A tryptophan on a short helix sits amid the strands of the GRAM domain of human TBC1 domain family member 9, the target of this 80-residue minibinder. Every structure and outcome here is computed, and no binding has been measured.

Target sequence: VKFHRLFGMPEEEKLVNYYSCSYWKGKVPRQGWMYLSINHLCFYSFLMGREAKLVIRWVDITQLEKNA

Starting binder: ETYEEIIESDDEDEDTLDMTIKVRNRSLRFTFNSEKNGGKPRFHKIIQSDSSSGSRRRRFIIWVKGEDEPTIIETPPENQ

Predicted complex (target, then binder):
Amino acid sequence: VKFHRLFGMPEEEKLVNYYSCSYWKGKVPRQGWMYLSINHLCFYSFLMGREAKLVIRWVDITQLEKNA
Amino acid sequence: ETYEEIIESDDEDEDTLDMTIKVRNRSLRFTFNSEKNGGKPRFHKIIQSDSSSGSRRRRFIIWVKGEDEPTIIETPPENQ
Repeated sequence: VKFHRLFGMPEEEKLVNYYSCSYWKGKVPRQGWMYLSINHLCFYSFLMGREAKLVIRWVDITQLEKNA
Repeated sequence: ETYEEIIESDDEDEDTLDMTIKVRNRSLRFTFNSEKNGGKPRFHKIIQSDSSSGSRRRRFIIWVKGEDEPTIIETPPENQ
């Protein structure tokens, strides 16, 4: 499955859901996909030769804030 | 007692969720658009304290309006 190959996850790291989103690196949005697995929140984007890949453990997330 | 930290895009004028996810000493900014996800995105963080055991549980509930079931992610309890 694409998620597991993309992030090098074992099969035991079940994908729960995914959403389209943009990741803002500075002032530049990177359109891609957020993947929600049982232990990780991940993001992948590959547009115009530019790749953005994030792997974050849920346990390391301290806060969620809505921006104004 | 149960303490909730709720992050919503349910402002009546917004089709987009603009949020920050804080990871230790980093801040990561994401925007979600309702058109691309088939609905208005909502994110909820629920912190549940069990005073009898002294542990805290964190749940992340992710829900796009129109989904039959919300996505629920639980982290292991934090020991005090």

Each trial modifies the reference, the best design so far. Residues belong to the binder unless marked as the target's.

## Trial 1: Two tyrosines

Problem: What do F30Y in strand 3 and N37Y in a loop do?

Solution: Predicted affinity holds about steady, and the reference stays. Y30 keeps the phenylalanine's contacts with target Y23, M34 and F43 but loses target L54. Y37 gives up a hydrogen bond to the target's S20 backbone, still touches its Y19, and adds its Y18 and W33. Gains and losses may cancel.

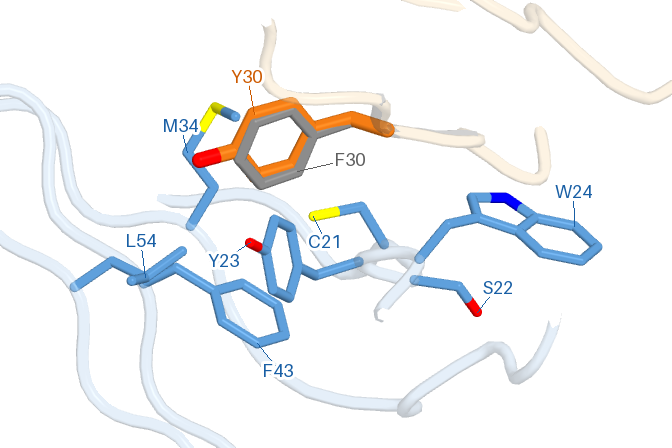
F30Y near target Y23, M34, F43 and L54, with the old side chain gray, the new one orange and target residues blue. These views use one predicted model apiece and draw its polar contacts as dashes; the text goes by what most predictions agree on, which may be fewer bonds.

## Trial 2: Strands 5 and 6

Problem: How does the binder respond to V64A and T71I?

Solution: It performs much the same in silico, so neither is kept. The smaller A64 touches target V16 instead of target Y19. I71 still meets target V16 but, lacking a hydroxyl, loses the hydrogen bond to target N17.

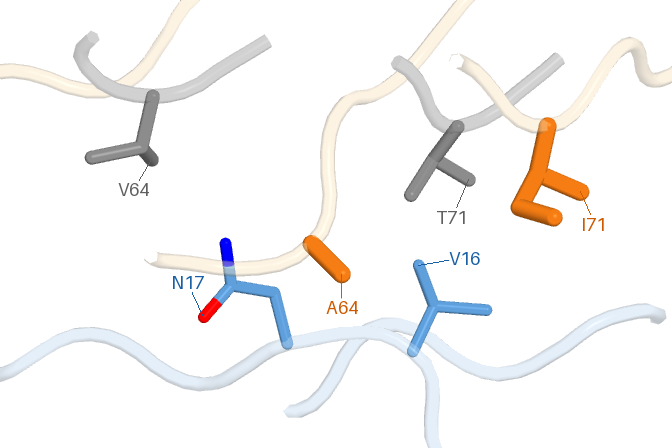
T71I and V64A beside target V16 and N17, with the old binder overlaid on the new pose.

## Trial 3: Branched side chains

Problem: What follows from M19I in strand 2 and K45L in strand 4?

Solution: The modelled interface improves, making this the reference. I19 exchanges contact with target L64 for a backbone hydrogen bond to target N67. L45 loses lysine's hydrogen bond to the target's T62 backbone but lies against its Q63 as well as its L64. Y3 also engages those last two residues. Leucine plausibly suits this partly nonpolar patch, though neither substitution is tested alone.

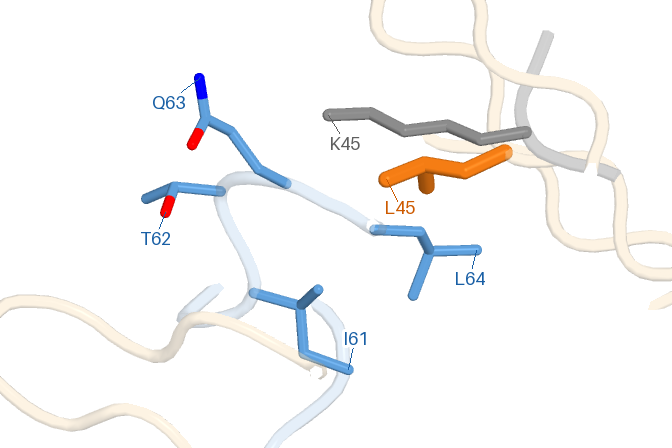
K45L beside target I61, T62, Q63 and L64.

## Trial 4: Replacing two acids

Problem: What happens with D18S in strand 2 and E78F in a loop?

Solution: Predicted affinity decreases, and both are dropped. S18 preserves aspartate's hydrogen bonds to target N67 but not its packing there, while F78 loses glutamate's contact with target V59. Y3 also lets go of target Q63 and L64, so the cost may be spread around.

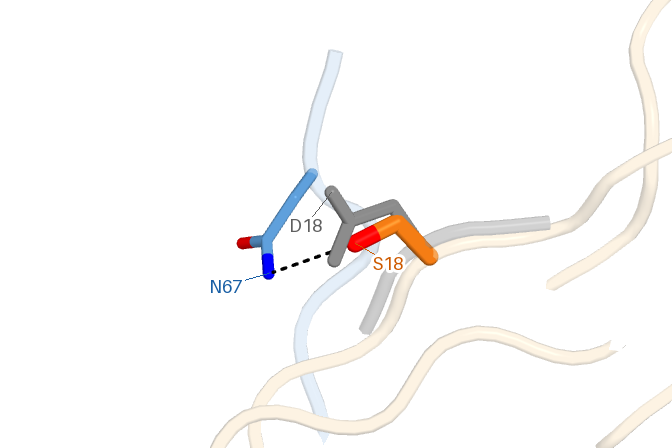
D18S next to target N67.

## Trial 5: Proline and aspartate

Problem: How do I7P in strand 1 and K36D in a loop fare?

Solution: The variant underperforms in silico and is set aside. I7 rests against target L64, E65 and K66, whereas proline only grazes the last. D36 loses lysine's hydrogen bond to target Q31. Proline may distort the strand, which would fit Y3 losing its contacts too.

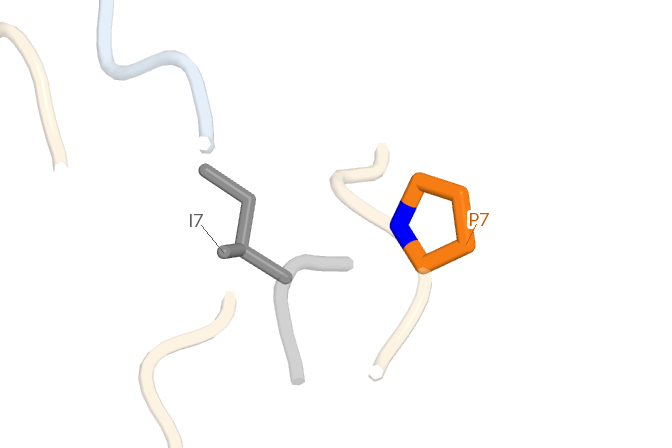
I7P, with the old binder superimposed on the new pose and no target residue near enough to draw.

## Trial 6: Strands 1 and 2

Problem: What is the effect of Y3F with K22P?

Solution: The predicted effect is strongly negative, and the pair is discarded. The binder cannot be placed reliably, so only the old contacts offer clues. K22 pairs its backbone with target T62 and Q63 and forms a salt bridge with target E65. Proline has neither an amide hydrogen nor a charge, so it probably disrupts this arrangement. Phenylalanine, lacking a hydroxyl, may also forfeit Y3's hydrogen bond to the target's L64 backbone.

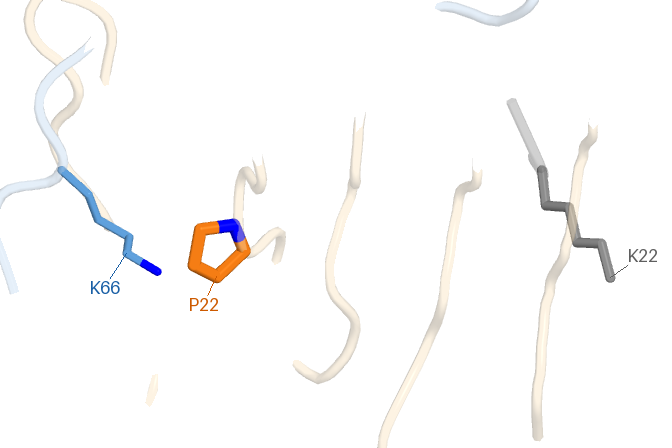
K22P and target K66, with the old binder overlaid on the new pose.

## Trial 7: A charge reversal and a leucine

Problem: What comes of K36E together with P41L in strand 4?

Solution: Predicted affinity increases slightly, and the reference takes on both. E36 hydrogen-bonds to target S20, where lysine reached target Q31. L41 settles against target Y19, while proline had no stable contact. Either the new polar partner or the nonpolar cover for the ring could explain the gain.

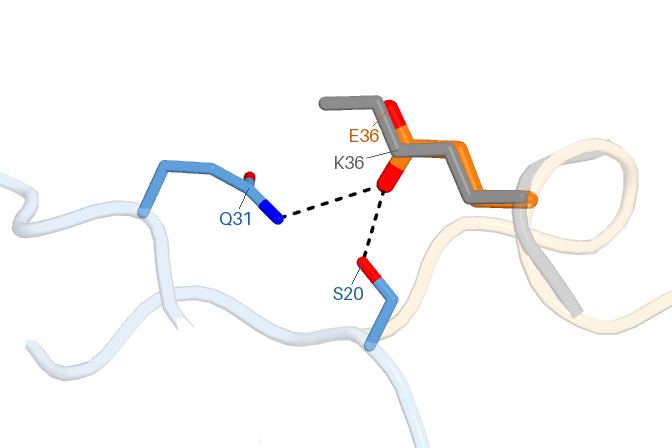
K36E with target S20 and Q31.

## Trial 8: Glutamine and glycine

Problem: Where do T31Q in strand 3 and N37G in the following loop lead?

Solution: The modelled interface deteriorates sharply, so the reference stands. Q31 retains threonine's backbone pairing with target S22 and its hydrogen bond to target W24. G37, however, loses asparagine's packing against target Y19 and S20 and its hydrogen bond to the latter's backbone. Y3 disengages as well. A looser, unanchored loop is a plausible cause, since the tolerated tyrosine at 37 still reached target Y19.

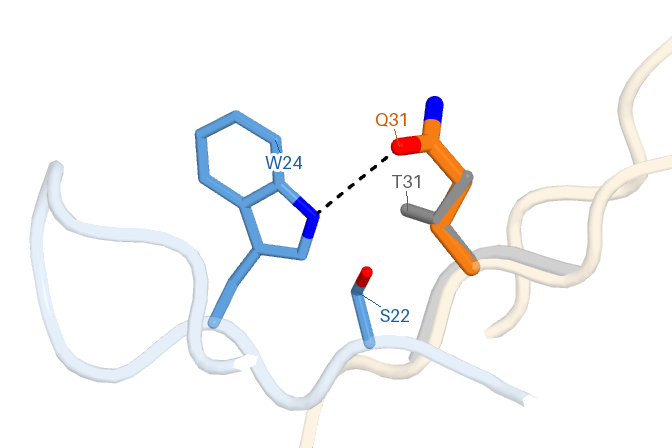
T31Q alongside target S22 and W24.

## Trial 9: Lysine and a shorter acid

Problem: Do T31K and E36D shift the prediction?

Solution: The predicted effect is roughly neutral, and neither carries forward. K31 stays paired with target S22 and leans on target W24 instead of hydrogen-bonding to it. The shorter D36 loses the hydrogen bond to target S20. Neither bond appears essential.

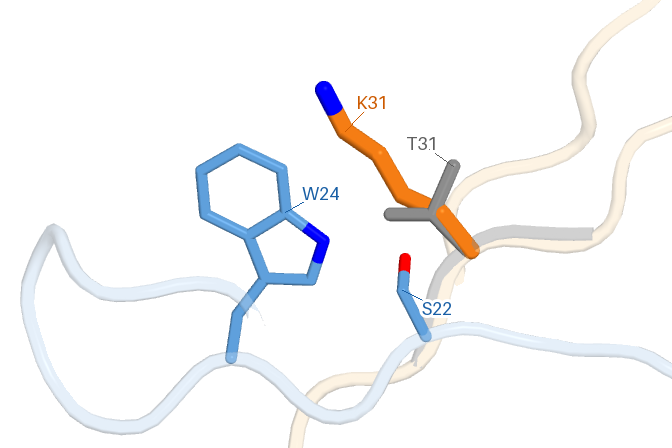
T31K alongside target S22 and W24.

## Trial 10: Threonine in, threonine out

Problem: What do E14T in a loop and T71F in strand 6 bring?

Solution: This design is predicted to bind more weakly and is not kept. T14 loses the salt bridge to target K66. F71 still touches target N17 but sheds threonine's hydrogen bonds to target N17 and Y19. Because T71I removed the hydroxyl without evident cost, the lost charge or the ring's bulk may matter more.

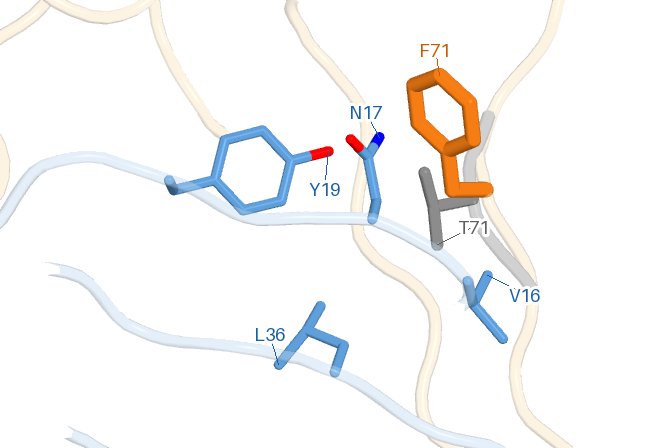
T71F among target V16, N17, Y19 and L36.

## Trial 11: Moving a negative charge

Problem: How does L28E in strand 3 combine with E36S?

Solution: The variant is about level in silico, leaving the reference in place. E28 keeps leucine's contact with target Y23, adds a hydrogen bond to it, and trades target I56 for target L54. S36 only brushes target S20, and R24 loses its salt bridge to target D60. The new bond may offset these losses.

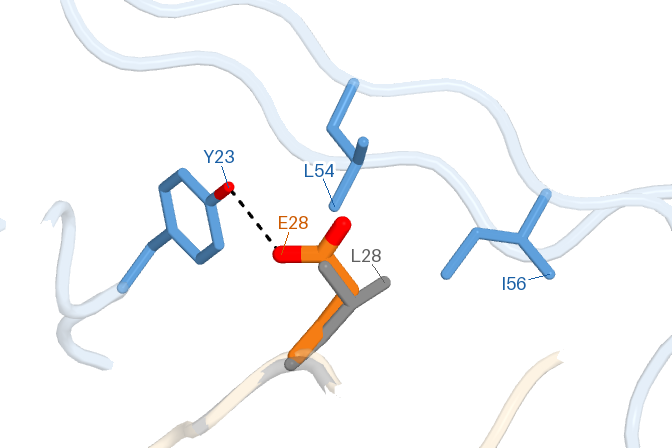
L28E near target Y23, L54 and I56.

## Trial 12: Histidine and leucine

Problem: What changes with Y3H and F30L?

Solution: The modelled interface deteriorates, and both are left behind. H3 loses tyrosine's hold on target Q63 and L64. L30 reaches only target Y23, giving up target M34, F43 and L54. Given the tolerated F30Y, this hydrophobic patch seems to prefer an aromatic ring, although either substitution could be responsible.

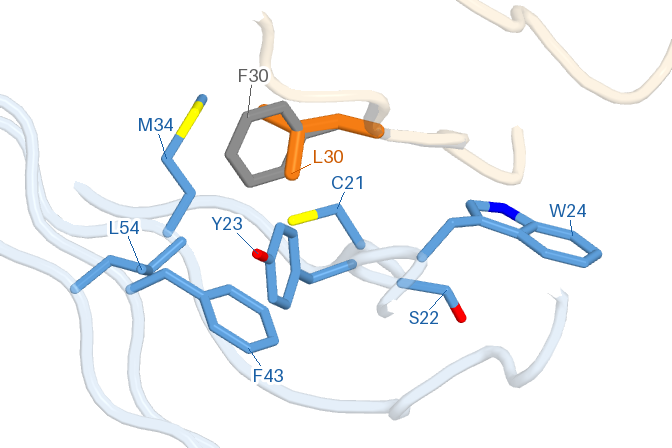
F30L with target residues including Y23, M34, F43 and L54.

## Trial 13: Two phenylalanines

Problem: What results from F43W in strand 4 and F60M in strand 5?

Solution: Predicted affinity hardly moves, so the reference is unchanged. Where F43 only skims target L64, the larger tryptophan presses against target M34, L41 and L64. M60 keeps target W58 but loses target I61, and T75 slips off target W58. Extra packing in one place may balance less in another.

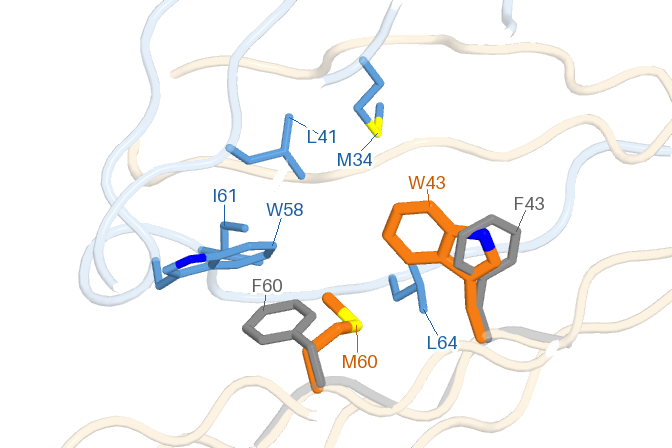
F43W and F60M among target M34, L41, W58, I61 and L64.

## Trial 14: Two loop glutamates

Problem: How do E67Q and E78P affect the design?

Solution: It outperforms the reference in silico and replaces it. Position 67 has no lasting target contact before or after, and P78 loses glutamate's contact with target V59. The contacts do not explain the gain; reduced negative charge or a stiffer tail might contribute.

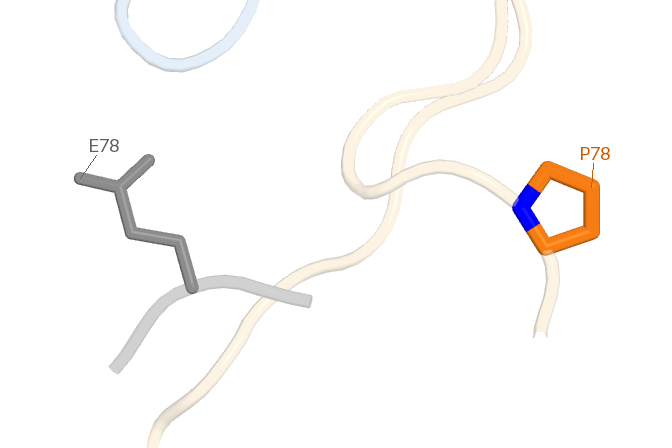
E78P, with the old binder superimposed on the new pose and no target residue near enough to draw.

## What the target wants

The best design comes from trial 14 and carries M19I, K36E, P41L, K45L, E67Q and E78P. It far outperforms the starting binder in silico, with a confidently modelled interface.

Final binder: ETYEEIIESDDEDEDTLDITIKVRNRSLRFTFNSEENGGKLRFHLIIQSDSSSGSRRRRFIIWVKGQDEPTIIETPPPNQ

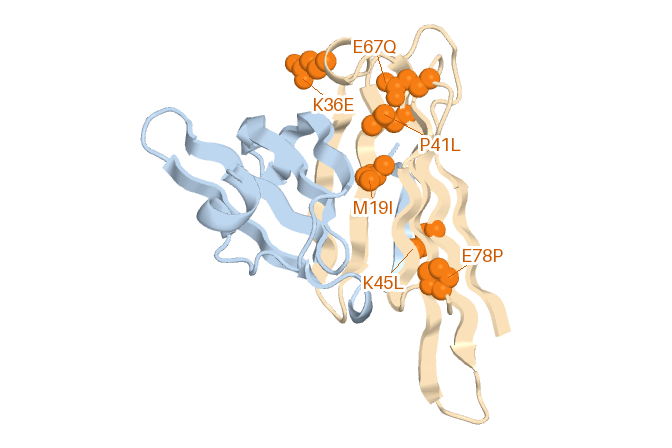
The final complex, with the target pale blue, the binder pale orange and side chains that differ from the start as orange spheres.

The predictions favor backbone pairing along two target strands: binder residues 18, 20 and 22 with the target's T62 to N67 stretch, and 29 and 31 with its W24 and S22. Around that frame they favor an aromatic ring at 30, tyrosine at 3, an acid at 14 facing target K66, and a side chain at 37 that reaches target Y19. Branched nonpolar residues suit 7, 19, 41 and 45, while F60, I73 and T75 cover the helix tryptophan, target W58. Positions 28, 31 and 36 look more permissive.

Because the substitutions come in pairs, these preferences remain inferences. With that caution, the predictions argue against proline at 7 or 22, glycine at 37, and smaller side chains in place of the rings at 3 and 30.